# Nanobody substitutions against a pyridoxamine 5'-phosphate oxidase-like protein

The target is a pyridoxamine 5'-phosphate oxidase-like protein from Microbacteriaceae.

Target sequence: MSDVESDPVALLTEEDCWALLERGALGRLAVAVDGVVDLYPVNYAVDRRRILFKTNPGTKLAALTVNRHVAFEIDGTDEQSAWSVVVKGEARPLETMAEQFDAERLPIVSWLPTAKSRVVVLVPTSVSGRGFLRGEEPDAAWY

Starting nanobody, numbered sequentially: QVQLQESGGGLVQPGGSLRLSCAASGTKSLSFLMGWYRQAPGKERELVASIFGDGGTIYAESVEGRFTISRDNVKNTLYLQMNSLKPEDTAMYYCRDAVHQSWGQGTQVTVSS

The predicted pose of the binder on its target:
Amino acid sequence: MSDVESDPVALLTEEDCWALLERGALGRLAVAVDGVVDLYPVNYAVDRRRILFKTNPGTKLAALTVNRHVAFEIDGTDEQSAWSVVVKGEARPLETMAEQFDAERLPIVSWLPTAKSRVVVLVPTSVSGRGFLRGEEPDAAWY
Amino acid sequence: QVQLQESGGGLVQPGGSLRLSCAASGTKSLSFLMGWYRQAPGKERELVASIFGDGGTIYAESVEGRFTISRDNVKNTLYLQMNSLKPEDTAMYYCRDAVHQSWGQGTQVTVSS
Repeated sequence: MSDVESDPVALLTEEDCWALLERGALGRLAVAVDGVVDLYPVNYAVDRRRILFKTNPGTKLAALTVNRHVAFEIDGTDEQSAWSVVVKGEARPLETMAEQFDAERLPIVSWLPTAKSRVVVLVPTSVSGRGFLRGEEPDAAWY
Repeated sequence: QVQLQESGGGLVQPGGSLRLSCAASGTKSLSFLMGWYRQAPGKERELVASIFGDGGTIYAESVEGRFTISRDNVKNTLYLQMNSLKPEDTAMYYCRDAVHQSWGQGTQVTVSS
């Protein structure tokens, strides 16, 4: 018996999720400390199925993304559909010169246009996505 | 219930071309992520190309530059133009709608001298 008939939300494959992630540029990073969840919008890039974003040293976000389990989310809509992708994994600053050199080629937008920032990598432990088609609009005579 | 029907496969010589079509019925529109996959005998099904609702495309490395995916939102039809075909392109080709998680029955492409 198919589970799809009872659920209006389709589960996207891992390939679908990475295809959507690679076309996006802005997402939301969720970090939990002692049961308190903070949510940060971040500009990101994808590299080798990892999520990379910049932080400014001394900020709360920079402190919270040192070897910490986090969640990252993107979503989108069009007239007839909506979708979302969630990546869970561990965030850490880039540690080696090789990693830092590789990251300099990525189009990661900084919150401070000229400030030196540190690149954080989210190494995924899971990726999941959902998609659905919107229902038909009501009769055009409405409003 | 979305139904996908592929057509356009056949036997072709190396270097030849084919155009595959995938007609969708039971829906008002193609989903935001459509794709072509292929499966050769004894191998796993693999992605050939994907196209997004905004027209963006992704291709497997093995077909890039030779294959072109496109969509016609008026006819609810997905296409795959295959040029410069090689024997290793021989496979059953399937259309997929990511949102409906629907597959077509497939169309055979055979490239042999």

All structures and binding changes here are computed predictions, not measurements.

## Gly56Trp + Arg96Lys + Val99Leu

This mutant should bind the target far more avidly than the starting nanobody. In CDR2, Gly56 only grazes the target's Arg23, whereas tryptophan lies against it, a pairing that suits an aromatic ring and a cation. In CDR3, Lys96 preserves the salt bridge to target Asp16, and Leu99 adds target Gly131 to valine's contacts with Phe132 and Leu133. The credit cannot be divided among the three, and all carry forward as the template, the design that subsequent mutants build on.

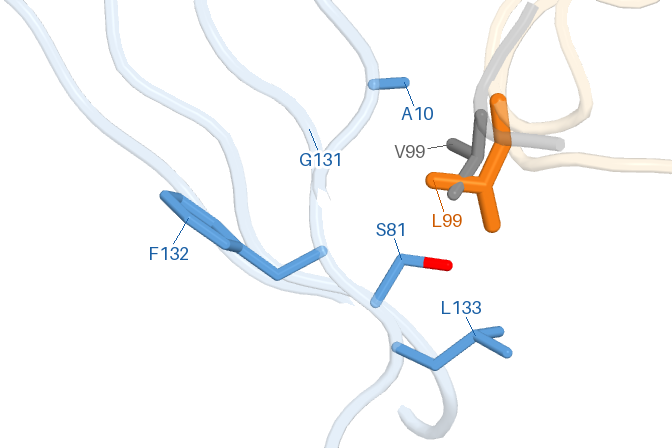
Val99Leu near target Gly131, Phe132 and Leu133, with the old side chain gray, the new one orange and target residues blue. Throughout, dashed lines are the polar contacts of just the one model drawn; only those that persist from model to model count as bonds in the text.

## His100Tyr

His100Tyr is predicted to enhance binding. In CDR3, histidine has no steady contact, and tyrosine only brushes target Leu133. The benefit may be indirect, since the binder's Lys96 and Gln101 gain hydrogen bonds to target Thr13 and Asp16, respectively. Tyr100 joins the template.

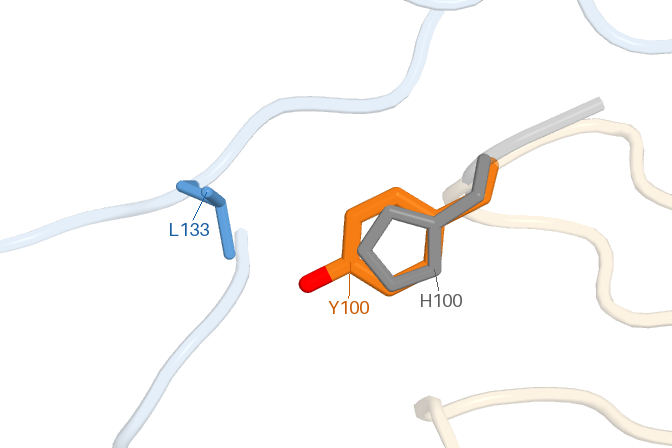
His100Tyr beside target Leu133.

## Ala98Glu

The predicted verdict on Ala98Glu is a severely impaired binder. This CDR3 alanine sits at the edge of contact with target Ala10, Leu12 and Asp16, and the mutant cannot be placed reliably. Glutamate probably brings too much bulk, along with a negative charge close to Asp16.

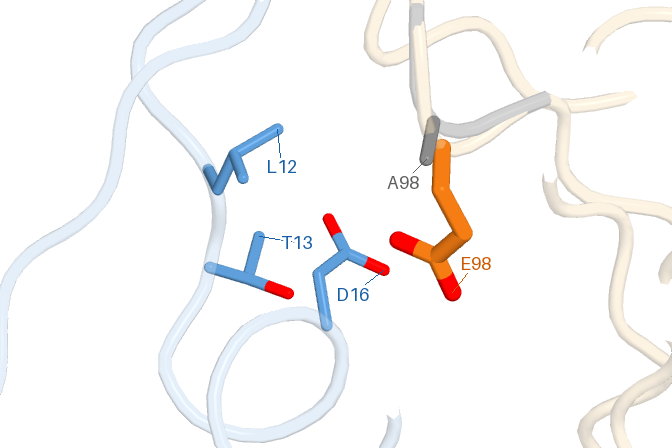
Ala98Glu laid onto the template's pose, near target Leu12, Thr13 and Asp16.

## Gln101Glu

The Gln101Glu variant is predicted to bind about as well as the template. Glutamine's hydrogen bond to target Asp16 gives way to a faint contact with Leu11, and the binder's Lys96 loses its bonds to Thr13 and Asp16. New framework contacts may compensate: Tyr37 hydrogen-bonds to target Thr13, and Leu47 meets Glu15. The template keeps Gln101.

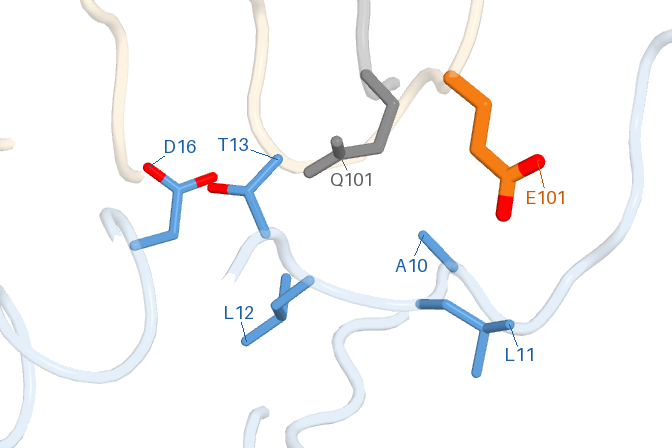
Gln101Glu with target Leu11, Thr13 and Asp16.

## Phe32Tyr + Phe52Tyr + Asp54Gly

By the model's reckoning, this mutant is a much weaker binder than the template. In CDR1, Phe32 normally nestles against target Leu20, Ser81 and Trp83. In CDR2, Phe52 covers target Ala19, Leu20 and Arg23, while Asp54 forms a salt bridge with Arg23. No dependable pose emerges for the mutant. Adding hydroxyls to largely nonpolar contacts could hurt, as could removing the acid, but the effects cannot be separated.

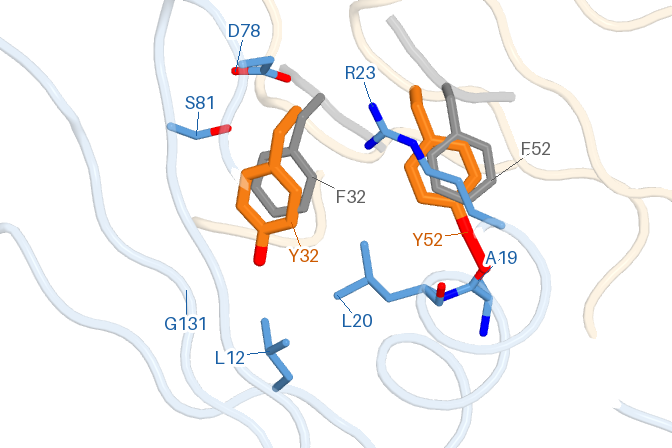
Phe32Tyr and Phe52Tyr near target Leu12, Ala19, Leu20, Arg23 and Ser81.

## Ile58Asn + Lys96Arg + Gln101Glu

This combination should bind less avidly than the template. Ile58 in CDR2 rests on target Ala19, but the polar asparagine hardly reaches Ala19 or Glu22. Arg96 keeps the salt bridge to target Asp16 without the hydrogen bond to Thr13. Glu101 leaves Asp16 for the target's Ala10 and Leu11 backbone. Since Gln101Glu alone is roughly neutral, suspicion falls on the other two, or on the combination.

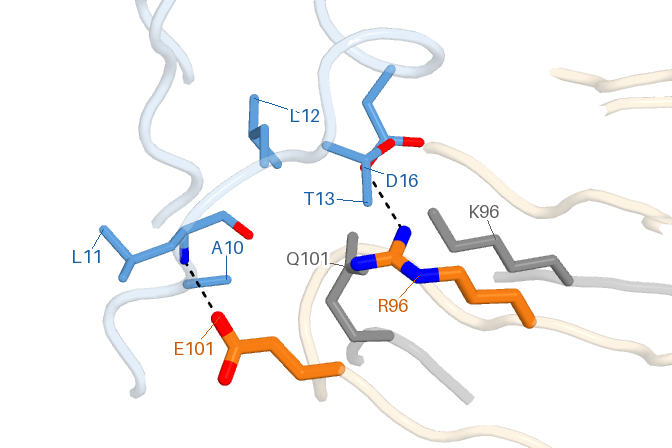
Gln101Glu and Lys96Arg with target Ala10, Leu11, Thr13 and Asp16.

## Ser29Leu + Phe32Met + Trp56Arg

In the model, these substitutions appear to impair binding badly, and the mutant's position is uncertain. Leucine lacks the hydroxyl that lets Ser29 in CDR1 hydrogen-bond to target Gln80. Methionine replaces the rigid ring beside target Leu20 and Trp83 with a flexible chain, and Arg56 would put a positive charge next to target Arg23. Any of these could contribute.

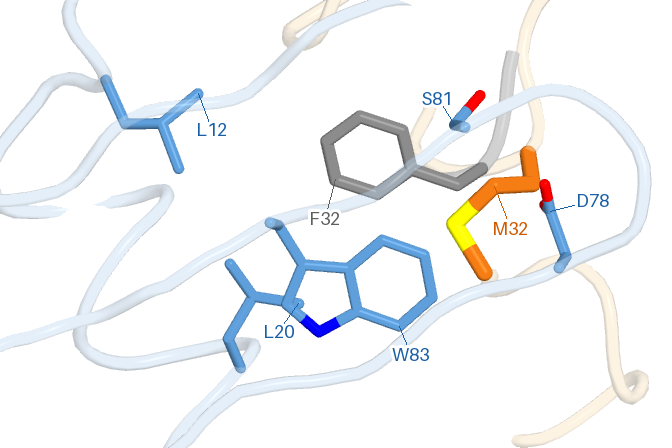
Phe32Met laid onto the template's pose, near target Leu20, Ser81 and Trp83.

## Leu33Tyr

For Leu33Tyr, the computed verdict is a greatly impaired binder. This CDR1 leucine fits against the target helix at Asp16 and Ala19. With tyrosine, the model settles on no convincing arrangement, perhaps because the long, flat side chain cannot fit where the compact leucine does.

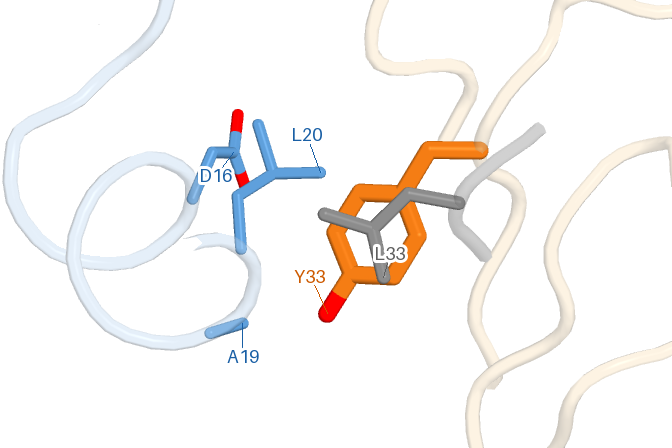
Leu33Tyr against target Asp16, Ala19 and Leu20.

## Asp54Phe + Lys96Arg + Leu99Ile

This variant is expected to be a far weaker binder than the template. Phe54 cannot form a salt bridge with target Arg23, Arg96 alters the partner of target Asp16, and Ile99 moves the side-chain branch beside target Phe132 and Leu133. The pose is unreliable, so blame is hard to assign, although this is another large predicted loss in a mutant lacking Asp54.

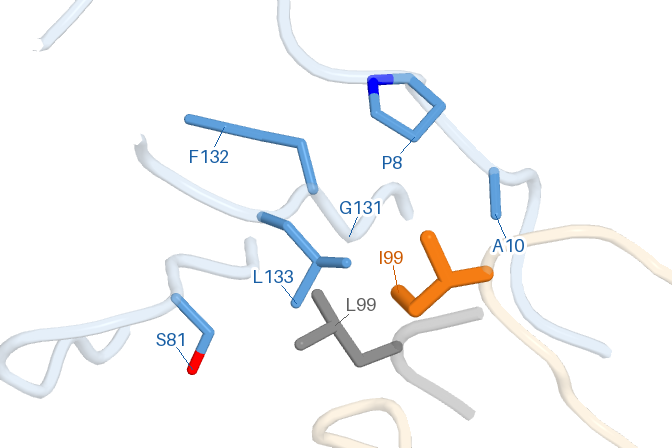
Leu99Ile near target Gly131, Phe132 and Leu133.

## Phe32Lys

The model rates Phe32Lys a much weaker binder than the template. Lysine still reaches target Trp83 but gives up Leu20 and Ser81, and a charge is probably unwelcome on this mostly hydrophobic patch. The effect also spreads to CDR3, where Leu99 comes off target Phe132 and Leu133.

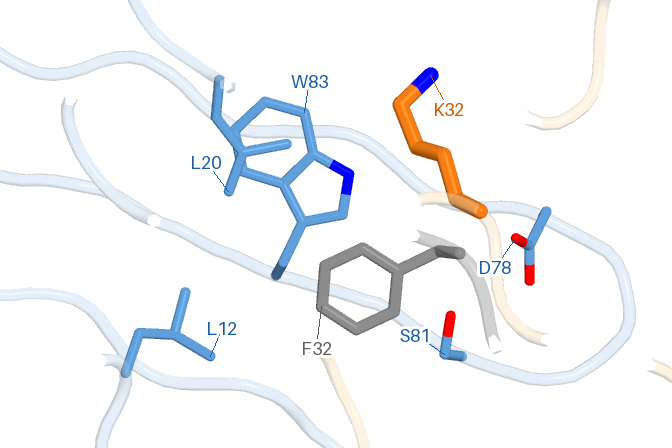
Phe32Lys with target Leu20, Ser81 and Trp83.

## Trp56Arg + Ile58Asn + Gln101Glu

This mutant should bind far less avidly than the template, and it has no trustworthy pose. It replaces the ring on target Arg23, the hydrophobic contact with Ala19 and the amide bonded to Asp16. An earlier mutant with Asn58 and Glu101 suffers less, which suggests repulsion between Arg56 and target Arg23. That mutant also differs at position 96, however, so the comparison is imperfect.

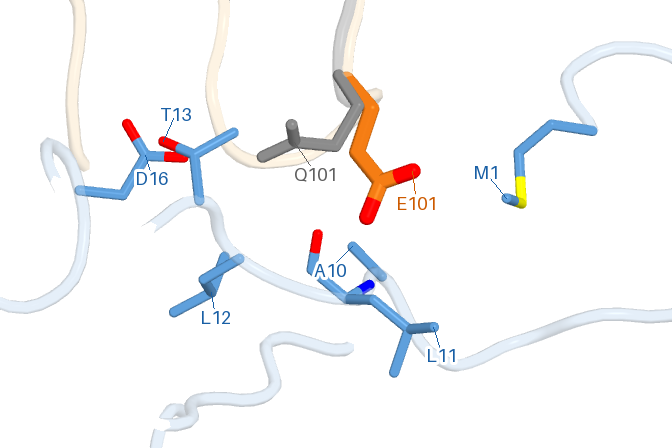
Gln101Glu laid onto the template's pose, near target Leu11, Thr13 and Asp16.

## Phe32Trp

Modeled alone, Phe32Trp appears to impair binding sharply. Tryptophan retains target Leu20, Ser81 and Trp83 and adds Leu12, while the neighboring binder residue Leu33 loses target Ala19. These contacts do not explain so large a drop, though the bigger ring may strain the fit.

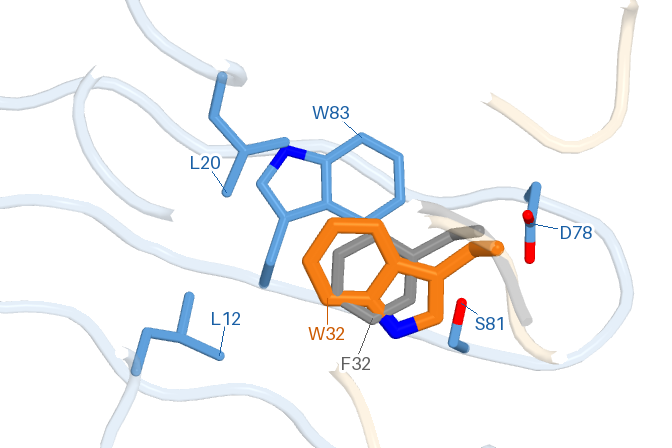
Phe32Trp among target Leu12, Leu20, Ser81 and Trp83.

## Leu33His

The prediction for Leu33His is a heavily impaired binder. Histidine gains a hydrogen bond to target Asp16 but gives up Ala19. The binder's Tyr37 also loses target Glu15, and Lys96 loses Thr13. Together with Leu33Tyr, this suggests that aliphatic packing matters more here than an extra polar bond.

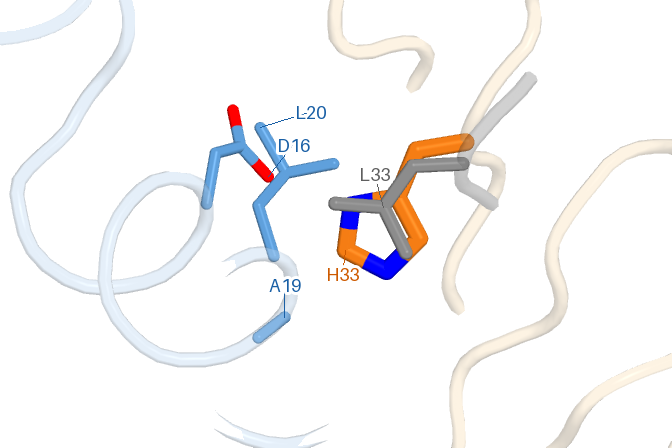
Leu33His beside target Asp16, Ala19 and Leu20.

## Phe32Val

The Phe32Val variant is predicted to be a weaker binder than the template. Like lysine, valine keeps only target Trp83, and the binder's Leu99 again leaves target Phe132 and Leu133. Valine costs less than lysine, perhaps because it is nonpolar, but it seems too small to fill the site.

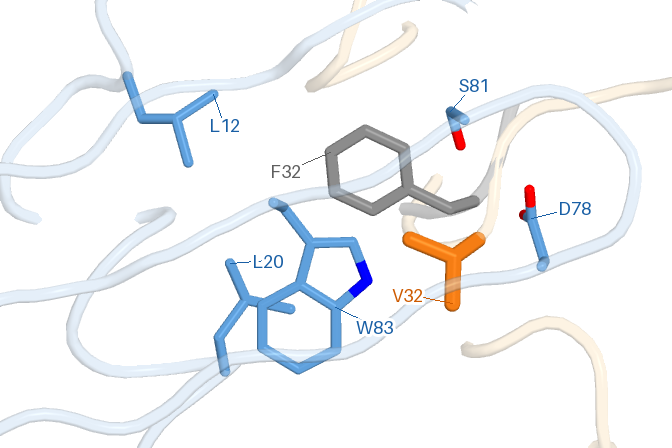
Phe32Val with target Leu20, Ser81 and Trp83.

## Leu99Ile

By the model's estimate, Leu99Ile binds more weakly than the template. Isoleucine keeps target Phe132 and Leu133 and adds Gly131, so local contacts do not account for the decline. Branching nearer the backbone may shift CDR3, as the binder's Lys96 and Gln101 lose their hydrogen bonds to target Thr13 and Asp16.

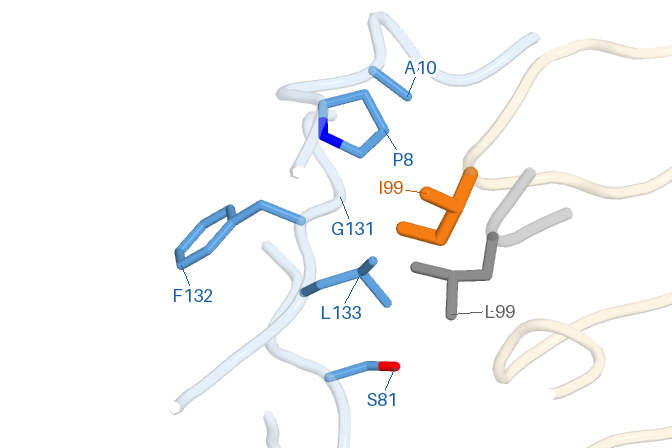
Leu99Ile against target Gly131, Phe132 and Leu133.

## Phe52Ile

The binder with Phe52Ile should bind more avidly than the template. Isoleucine holds on to target Leu20 and Arg23 while releasing Ala19. The smaller side chain may let its neighbors settle closer: the binder's Phe32 gains target Leu12, Leu33 gains Leu20, and Leu47 gains Glu15. Ile52 enters the template, despite the loss of Phe32's contact with target Ser81, Lys96's with Thr13 and Leu99's with Leu133.

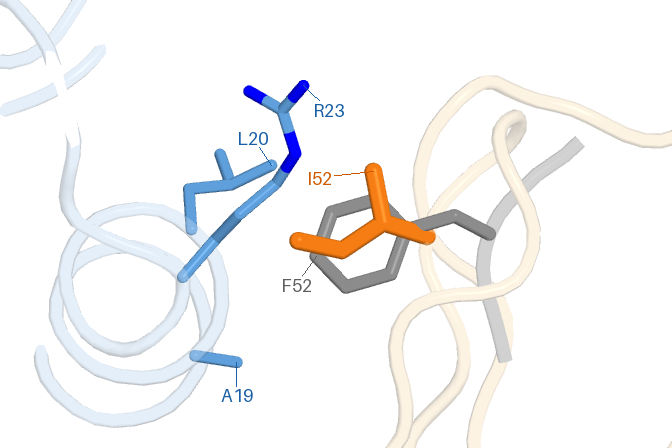
Phe52Ile with target Ala19, Leu20 and Arg23.

## Tyr100Gly

When Tyr100Gly is modeled, it appears to impair binding greatly. In the updated template, Tyr100 leans on target Val9. Glycine removes that contact and probably loosens CDR3, and the mutant cannot be positioned with confidence. Tyr100 stays.

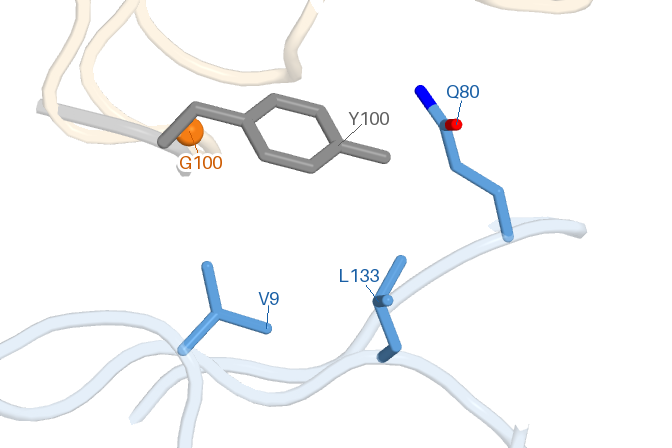
Tyr100Gly laid onto the template's pose, near target Val9, Gln80 and Leu133.

## What this target wants from a binder

The best design carries Phe52Ile + Gly56Trp + Arg96Lys + Val99Leu + His100Tyr. It has a confidently modeled interface and is predicted to bind far better than the starting nanobody.

Final sequence: QVQLQESGGGLVQPGGSLRLSCAASGTKSLSFLMGWYRQAPGKERELVASIIGDGWTIYAESVEGRFTISRDNVKNTLYLQMNSLKPEDTAMYYCKDALYQSWGQGTQVTVSS

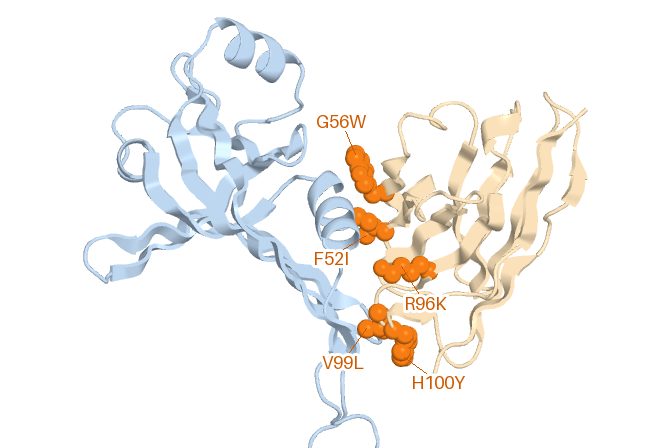
The final complex, with the target pale blue, the binder pale orange and side chains that differ from the start as orange spheres.

The predictions favor a closely fitted hydrophobic center. Binder Phe32 sits among target Leu12, Leu20, Trp83 and Gly131, and the smaller, larger and charged replacements tested alone all do worse. Leu33 covers target Asp16, Ala19 and Leu20, where polar rings fare badly. Next to Leu20, position 52 prefers isoleucine to phenylalanine.

Around target Arg23, the favored design pairs an acid at position 54 with tryptophan at 56, while the nonpolar Ile58 covers target Ala19 and Glu22. These preferences are less certain because they come only from combined substitutions. The same goes for Ser29, which joins Thr27 and the Leu30 backbone in hydrogen-bonding to target Gln80.

In CDR3, the predictions favor a positive Lys96 opposite target Asp16, a small residue at 98, leucine over isoleucine at 99 beside target Gly131 and Phe132, and tyrosine at 100 against target Val9. Position 101 tolerates glutamine or glutamate.

The models argue against an acid at 98, glycine at 100 and, more tentatively, a positive charge at 56 or the loss of Asp54. Extra contacts alone are a poor guide, since Trp32, His33 and Ile99 each add one and still lower predicted binding.